Interviewer: What surface does the binder cover?

Designer: The target is a DUF1488 family protein from Caballeronia, possibly just one domain of it. The binder, an antibody Fv, covers a loop near the N-terminus, a neighboring strand and a helical face. Every structure and binding effect here comes from computation, not measurement.

Interviewer: The target sequence is: MDIRISADAVVSGDSSFVIFDAHFRERSVQCSIARATLLQYVWAPSGASDAQLLKSFFDGRKRIEAIVCRKLLATQGEAVGLSMSDFAR

The starting design is: VH: EVQLLESGPGLVKPSQTLSLTCTVSGGSISSKRLSLSWIRQHPGKGLEWIGYILYSGYTNYNPSLKSRVAMSVDTSKNQFSLTLSSVTAADTAVYYCARRVALSGGFPIWGQGTLVTVSS VL: DIQMTQSPSSLSASVGDRVTIACRASQSVYNYLNWYQQKPGKAPKLLIYAASSLQSGVPSRFSGSGSGTDFTLTISSVRPEDFATYFCQQYQDVPFTFGQGTKVDIK

Here is the predicted structure of the unmutated complex.
């Protein structure tokens, strides 16, 4: 099952999320990943700036793609937010 | 109405650094949703994307130019900038700055372009 | 890098003709495809984004279609002001890349 995350992303206005698009089953679906999740599971530094969050997001893109794919299957392709529980076994 | 204007020297000698500034009027560049790019057009050739910079200072560069390119943003002057080091005649082009909303697709807003010639 | 190839490289049309321009990507770009118009001495102007979405202020005679690797820009009834060069551009992956352009001459 192929999924591709968009080539760019944005940090939410309150800096709580990174917002991105994923292409899944011929649809583009807007997704988000919480700051806390990036800190813990994709190794963003504590107190990360917006630029550091984006760097961590793009450095971890393959791992994020795998989790997004799993969650989009579970939600039948609806827009999703990724939390720490999505990275748990 | 948002407008972009490129400025900088039109003639640069080989091996030197090309420096350009894009000044934004009629709007701010400090929105977290904005993506600011440099794009160049070589004489008789197509368009080449150089890279983008976000409000945060996060940059993403064309890998073919990454070792020579730097971009920066100065929100207090409503400007973003490009440097390209170690230029050769192959860097002669019209340089455009362009703005898009990230994730939204195309570049709806472009500057008028500035010709930079690399020549002895 | 994702290579974008346009065809034809040039064409001539009479006012009222239907014009189609093809763009092919070297790998899937899904719907992350834009079309631009450029007139001599001017910056590119965005016509179509996301393969088929018409940019605000662009006449409805312009349309885009396709997905994946094969895309088409159509001008349903060419007008004199449509004399220009047209470019496709993908934004699925970095570097963003453009087609080499298609020049449309009005007879």
């Amino acid at each position: 099952m192929d999924i591709r995350i968009s080539a760019d992303a944005v940090v939410s206005g309150d800096s709580s999320f990174v917002i991105f698009d994923a292409h899944f089953r011929e649809r583009s679906v807007q997704c988000s990943i919480a700051r806390a999740t990036l800190l813990q599971y994709v190794w963003a530094p504590s107190g990360a700036s917006d630029a550091q969050l984006l760097k961590s997001f793009f450095d971890g893109r393959k791992r994020i793609e795998a989790i997004v794919c799993r969650k989009l299957l579970a939600t039948q392709g609806e827009a999703v937010g990724l939390s720490m529980s999505d990275f748990a076994r | 109405e948002v407008q972009l204007l490129e400025s900088g020297p039109g003639l640069v000698k080989p091996s030197q650094t090309l420096s350009l500034t894009c000044t934004v009027s009629g709007g701010s560049i400090s929105s977290k949703r904005l993506s600011l790019s440099w794009i160049r057009q070589h004489p008789g050739k197509g368009l080449e994307w150089i890279g983008y910079i976000l409000y945060s200072g996060y940059t993403n560069y064309n890998p073919s130019l990454k070792s020579r390119v730097a971009m920066s943003v100065d929100t207090s002057k409503n400007q973003f900038s490009l440097t390209l080091s170690s230029v050769t005649a192959a860097d002669t082009a019209v340089y455009y700055c362009a703005r898009r909303v990230a994730l939204s697709g195309g570049f709806p807003i472009w500057g008028q372009g500035t010709l930079v010639t690399v020549s002895s | 890098d994702i290579q974008m190839t346009q065809s034809p490289s040039s064409l001539s049309a009479s006012v009222g003709d239907r014009v189609t321009i093809a763009c092919r990507a070297s790998q899937s770009v899904y719907n992350y495809l834009n079309w631009y118009q450029q007139k001599p001495g001017k910056a590119p102007k965005l016509l179509i984004y996301a393969a088929s979405s018409l940019q605000s202020g662009v006449p409805s005679r312009f349309s885009g279609s396709g997905s994946g690797t094969d895309f088409t820009l159509t001008i349903s009834s060419v007008r004199p002001e449509d004399f220009a060069t047209y470019f496709c551009q993908q934004y699925q992956d970095v570097p963003f890349t453009f087609g080499q352009g298609t020049k449309v001459d009005i007879k």

How do we name residues?

Designer: H: marks the heavy chain, L: the light chain, and target residues have no prefix. Numbering runs sequentially along each chain, without an antibody scheme. Each design is compared with the working design, the best so far.

Interviewer: We begin with H:N60→S in CDR-H2 and H:A102→M in CDR-H3. What happens?

Designer: The pair is predicted to be beneficial and enters the working design. H:A102 only grazes D8 and V10, whereas methionine lies against both, and H:R33 and H:L103 also reach V10. H:S60 loses a faint contact with A7, H:Y52 loses its hold on A7 and D8, and H:S56 leaves D50. Better burial of V10 may outweigh those losses, but neither mutation is tested alone.

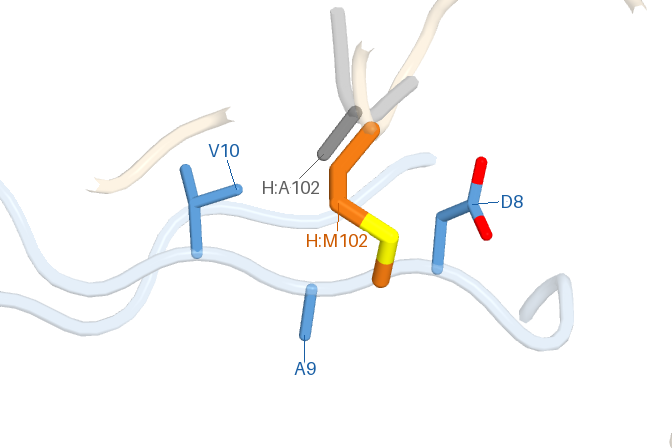
H:A102→M beside D8, A9 and V10, with the old side chain gray, the new one orange and target residues blue. Dashes in these pictures mark polar contacts in a single prediction; the description keeps to bonds found in a majority of the models.

Interviewer: What about H:K32→G in CDR-H1 with L:D93→S in CDR-L3?

Designer: Predicted affinity decreases sharply, and the binder has no reliable placement. H:K32 normally hydrogen-bonds to S15 and the backbone of S12 and G13, and forms a salt bridge with D50. L:D93 pairs with R61. Both charges disappear together, so either loss could be responsible.

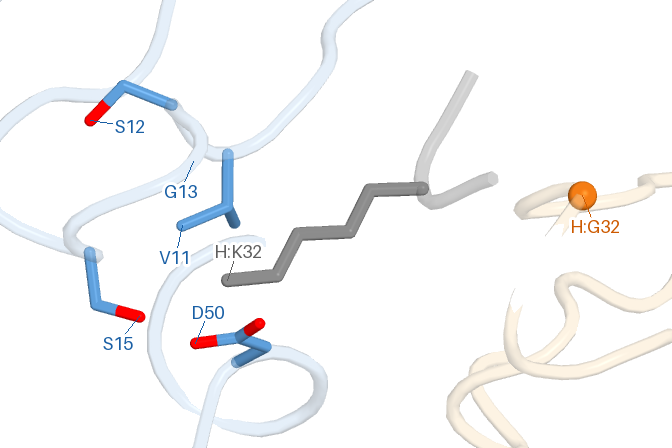
H:K32→G overlaid on the working design's pose, near S12, G13, S15 and D50.

Interviewer: And H:S56→N in CDR-H2 with H:S104→A in CDR-H3?

Designer: They are predicted to be neutral, and the working design stays. Asparagine keeps serine's contact with A51 and adds D50, alanine brushes D8 just as serine does, and H:L103 slips off V10. These modest substitutions seem to trade little of value.

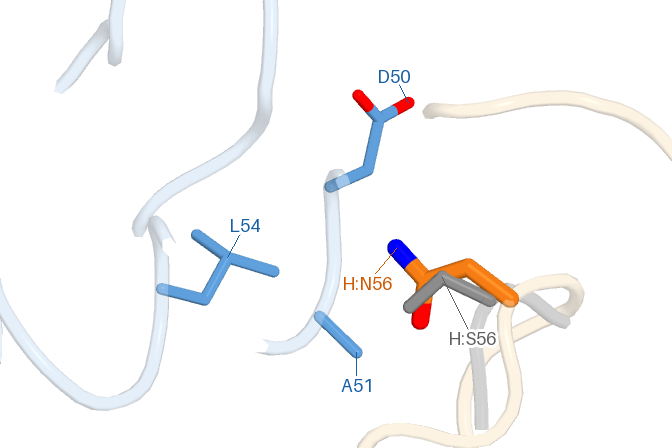
H:S56→N beside D50, A51 and L54.

Interviewer: How does H:R100→G in CDR-H3 fare with L:D93→H?

Designer: That design is a far poorer predicted binder, with an uncertain pose. Glycine cannot replace arginine's salt bridge to D8, and histidine lacks the negative charge that complements R61. The blame cannot be divided from this pair.

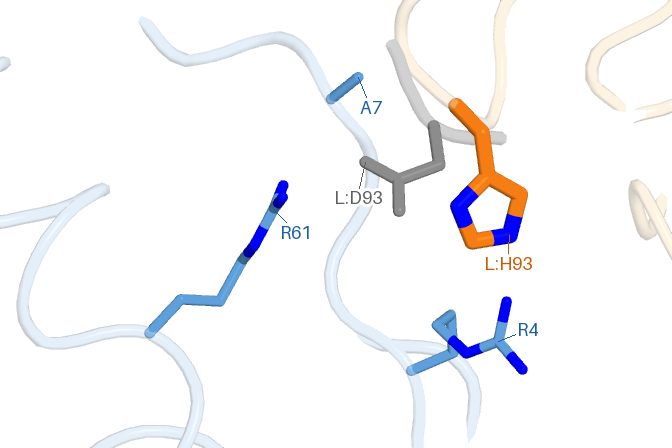
L:D93→H with R4, A7 and R61.

Interviewer: What does H:Y58→E do in CDR-H2?

Designer: It is predicted to be very damaging. Tyrosine lies across A51, L54, K55 and F58 on the helical face, while glutamate retains only A51. A new hydrogen bond from H:Y55 to D50 does not compensate. This largely nonpolar patch apparently suits a broad ring better than a charge, even with K55 nearby.

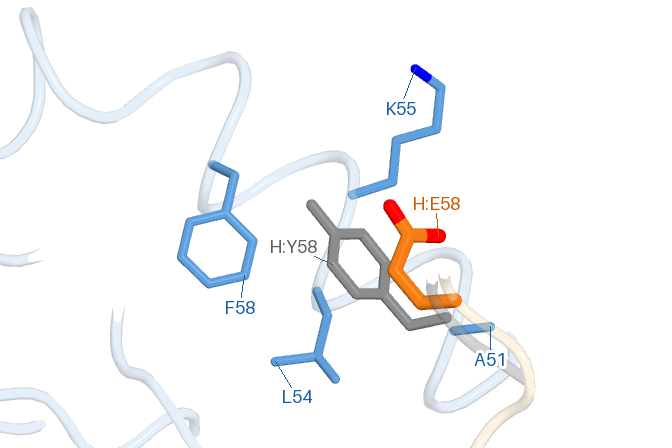
H:Y58→E facing A51, L54, K55 and F58.

Interviewer: And L:Y32→L in CDR-L1?

Designer: This design is predicted to bind better and becomes the working design. Tyrosine touches S6 and hydrogen-bonds to S28; leucine gives up both and settles against H23. I infer that a compact nonpolar contact with the histidine ring is worth more here than that hydrogen bond.

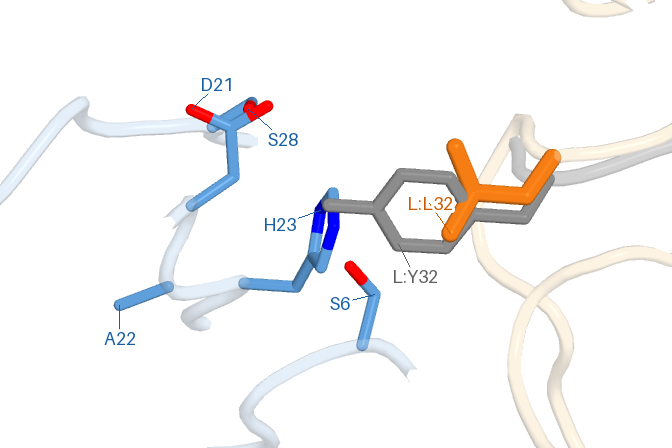
L:Y32→L among S6, D21, H23 and S28.

Interviewer: Next is H:S56→L with H:L103→K, in CDR-H3.

Designer: Predicted affinity falls steeply, and no dependable pose emerges. H:L103 nestles among D8, V10, I19 and F20, with its backbone hydrogen-bonded to D8. Lysine would bring a charge into that mostly hydrophobic spot, a plausible cause, though the larger leucine replacing H:S56 beside A51 could also hurt.

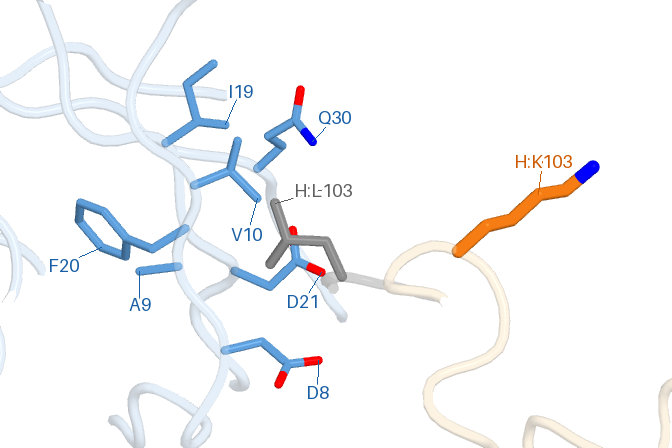
H:L103→K overlaid on the working design's pose, near D8, V10, I19 and F20.

Interviewer: What about H:L103→D with H:S104→Y?

Designer: These are predicted to be strongly deleterious. The pose is unresolved, so I can only reason from the old contacts. Aspartate would face the nonpolar V10, I19 and F20 and might repel D8. Tyrosine also adds bulk where serine only skims D8.

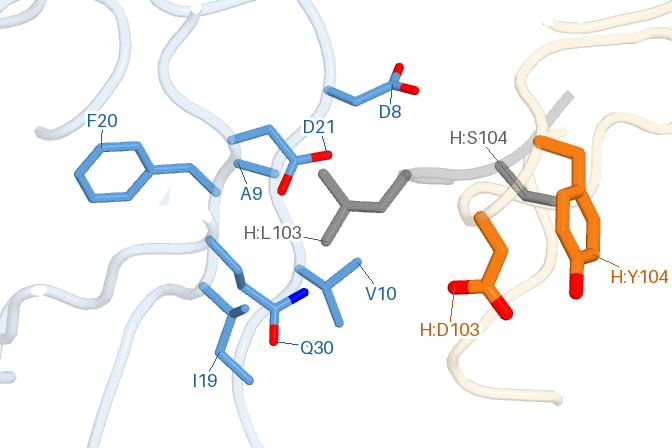
H:L103→D and H:S104→Y overlaid on the working design's pose, near D8, V10, I19 and F20.

Interviewer: How about H:Y58→L with H:M102→E?

Designer: The design is predicted to bind much worse and lacks a trustworthy pose. Leucine is nonpolar but may cover less of the helix than tyrosine. Glutamate puts a negative charge where methionine rests against the acidic D8. Either could explain the result.

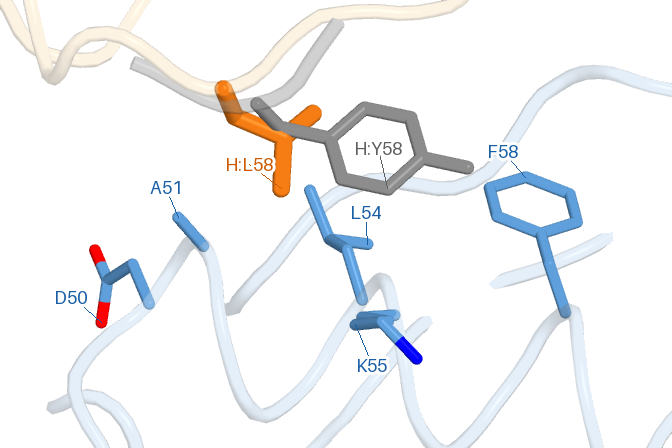
H:Y58→L overlaid on the working design's pose, near A51, L54, K55 and F58.

Interviewer: And H:R100→P with L:L32→I?

Designer: A large decrease in affinity is predicted, with no clear binding arrangement. Proline removes the salt bridge to D8 and constrains the loop's backbone. Isoleucine changes the shape that meets H23, but this pair cannot tell us whether it is acceptable alone.

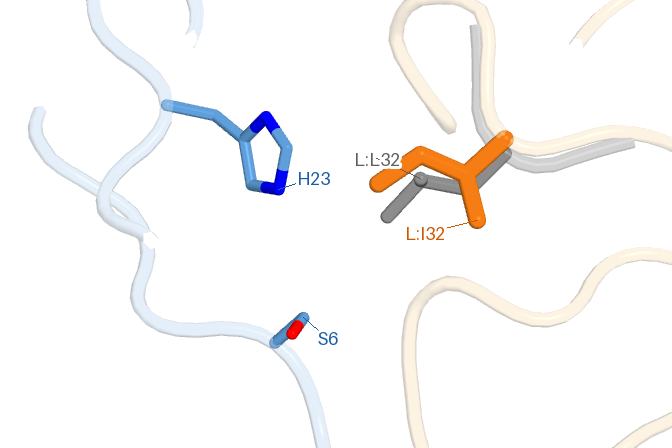
L:L32→I overlaid on the working design's pose, near S6 and H23.

Interviewer: What happens with H:S56→W?

Designer: It is predicted to be highly damaging. Tryptophan keeps A51 and adds D50, L:D93 gains a salt bridge to R4, and H:R33 leaves V10. Those contacts do not explain so large a drop. Since asparagine is tolerated in an earlier pair, I suspect the helix leaves too little room for a large ring.

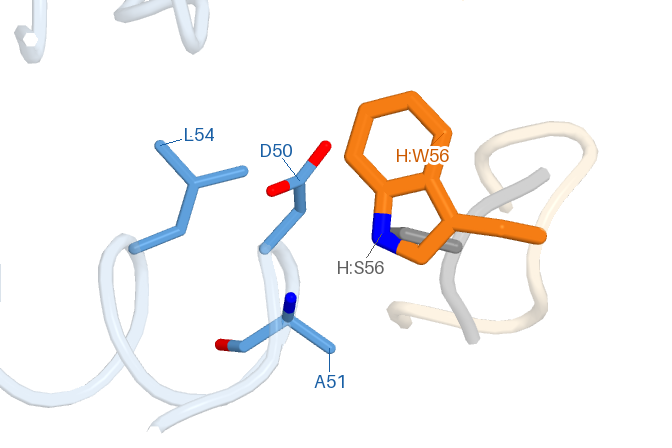
H:S56→W beside D50, A51 and L54.

Interviewer: Now H:P108→E in CDR-H3 with L:Q92→F in CDR-L3.

Designer: Predicted affinity increases, and both join the working design. L:F92 preserves glutamine's backbone-to-backbone hydrogen bond with A7 and adds contact with R4 and S6; an aromatic ring can lie well along an arginine. Neither proline nor glutamate at H:108 touches the target consistently. Phenylalanine offers the more visible explanation, but an indirect effect of glutamate remains possible.

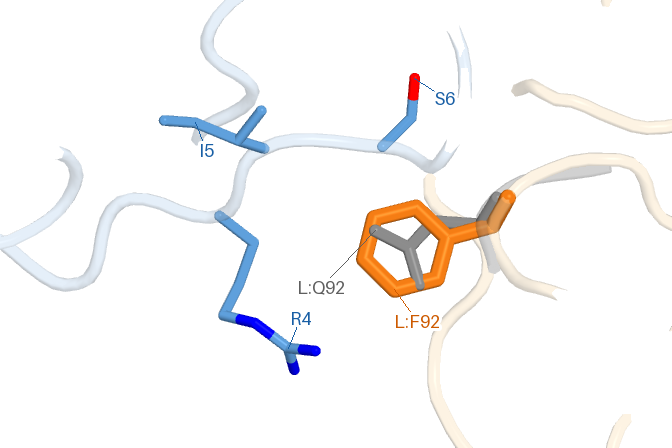
L:Q92→F beside R4, I5 and S6.

Interviewer: What does H:L103→G do?

Designer: It makes a much poorer predicted binder, with no settled pose. Glycine could still offer a backbone hydrogen bond to D8, but has no side chain to fit among V10, I19 and F20. This single mutation suggests that the hydrophobic fill matters, in line with the lysine and aspartate designs.

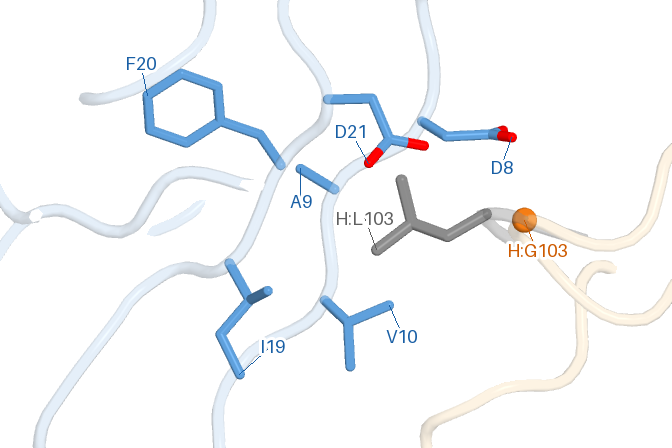
H:L103→G with D8, V10, I19 and F20.

Interviewer: And H:R33→M in CDR-H1?

Designer: That is predicted to be tolerated, with about the same result, so the working design keeps arginine. Both side chains rest against V10. The contact probably relies on a long carbon chain rather than a charge.

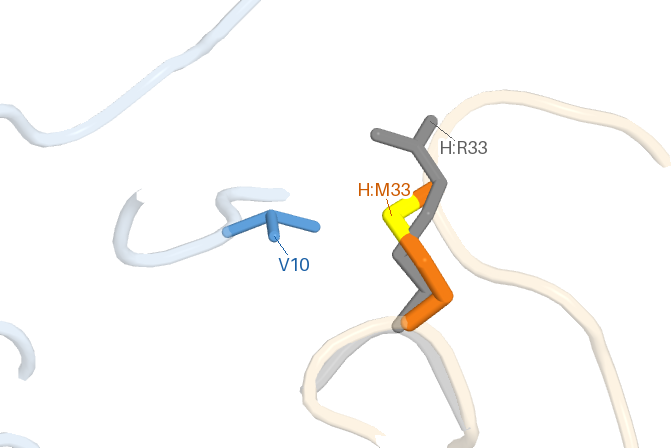
H:R33→M beside V10.

Interviewer: What about H:R100→G by itself?

Designer: The predicted loss of affinity is large, and the binder's position becomes uncertain. Losing arginine and its salt bridge to D8 is therefore enough for a severe drop, though glycine may also loosen the loop. The earlier pairs that replace H:R100 thus say little about L:D93→H or L:L32→I.

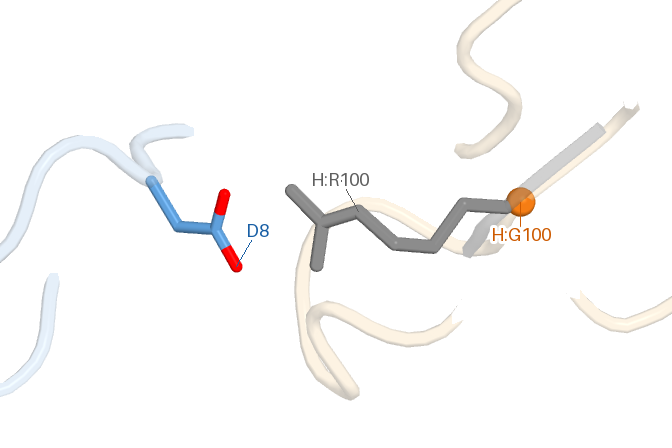
H:R100→G overlaid on the working design's pose, near D8.

Interviewer: How do H:Y52→V and H:L54→R fare in CDR-H2?

Designer: Together they are predicted to be severely deleterious, leaving no credible pose. H:Y52 only lightly meets A7 and F58, and H:L54 just grazes the target's L54, so direct contacts explain little. These residues may support the loop's shape, or arginine may sit poorly near the nonpolar helical patch.

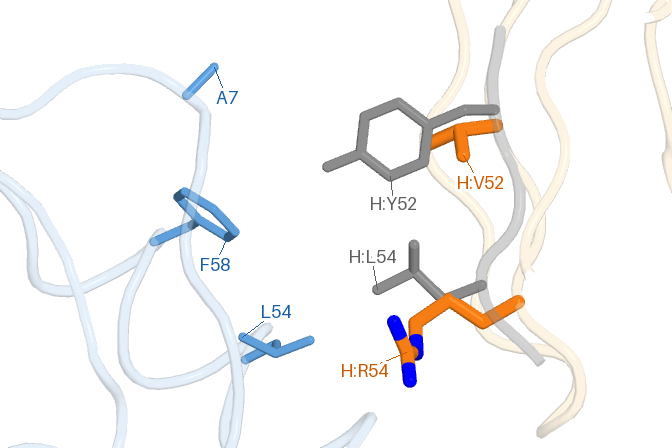
H:Y52→V and H:L54→R overlaid on the working design's pose, near the target's A7, L54 and F58.

Interviewer: And L:Y30→E in CDR-L1?

Designer: The design is predicted to bind worse. Tyrosine spans R4, H23 and F24, while glutamate keeps only H23. L:F92 loses S6 and its hydrogen bond to A7, and H:R33 leaves V10. New heavy-chain contacts with V10, D21 and D50 do not make up for this. The ring may help seat the neighboring light-chain loop too.

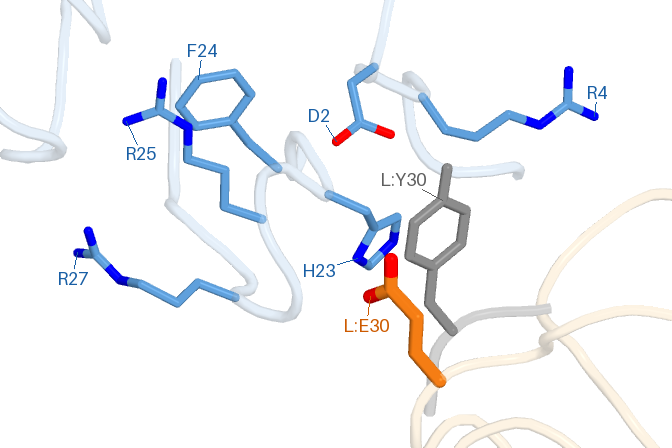
L:Y30→E with R4, H23 and F24.

Interviewer: What about H:L103→K with L:Y30→F?

Designer: Predicted affinity drops heavily, and the pose cannot be pinned down. Phenylalanine keeps a ring for R4, H23 and F24, whereas lysine again puts a charge by V10, I19 and F20. Given the other results at H:103, lysine is the likelier cause, but the phenylalanine's own effect is unknown.

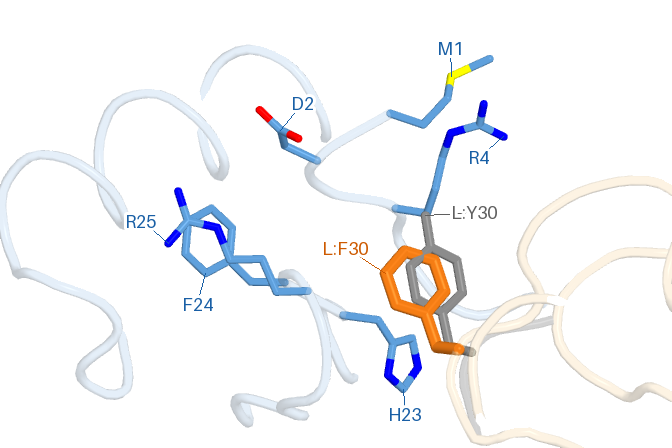
L:Y30→F overlaid on the working design's pose, near R4, H23 and F24.

Interviewer: Which design comes out best overall?

Designer: The one carrying H:N60→S, H:A102→M, H:P108→E, L:Y32→L and L:Q92→F. It is predicted to bind far better than the start, and its modelled interface is confident.

Its sequence is: VH: EVQLLESGPGLVKPSQTLSLTCTVSGGSISSKRLSLSWIRQHPGKGLEWIGYILYSGYTSYNPSLKSRVAMSVDTSKNQFSLTLSSVTAADTAVYYCARRVMLSGGFEIWGQGTLVTVSS VL: DIQMTQSPSSLSASVGDRVTIACRASQSVYNLLNWYQQKPGKAPKLLIYAASSLQSGVPSRFSGSGSGTDFTLTISSVRPEDFATYFCQQYFDVPFTFGQGTKVDIK

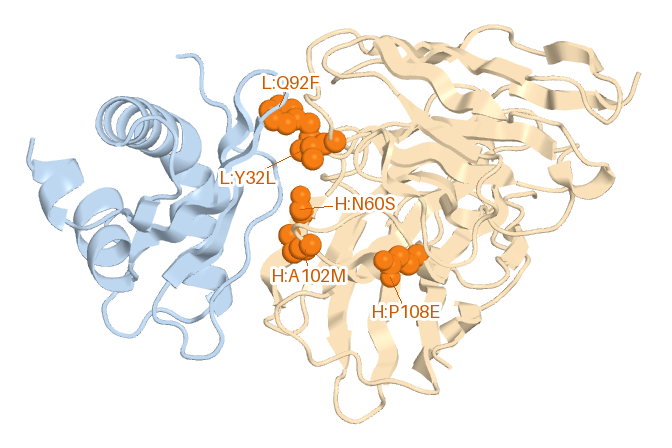
The whole final complex, with the target pale blue, the binder pale orange and side chains that differ from the start as orange spheres.

Interviewer: So what does this target want from a binder?

Designer: The predictions favor arginine at H:100 to pair with D8, a hydrophobic leucine at H:103 among V10, I19 and F20, and tyrosine at H:58 across the helix. On the light chain, they favor a ring at L:30 over R4, H23 and F24, and leucine at L:32 against H23.

With less certainty, because these change only in pairs, they favor methionine at H:102 by D8, phenylalanine at L:92 along R4 and S6, lysine at H:32 for D50 and the nearby loop, and aspartate at L:93 for R61. At H:33, arginine and methionine serve about equally against V10.

The predictions argue against removing the charged partner of D8, emptying or charging H:103, replacing the rings at H:58 or L:30 with glutamate, and placing a bulky ring at H:56.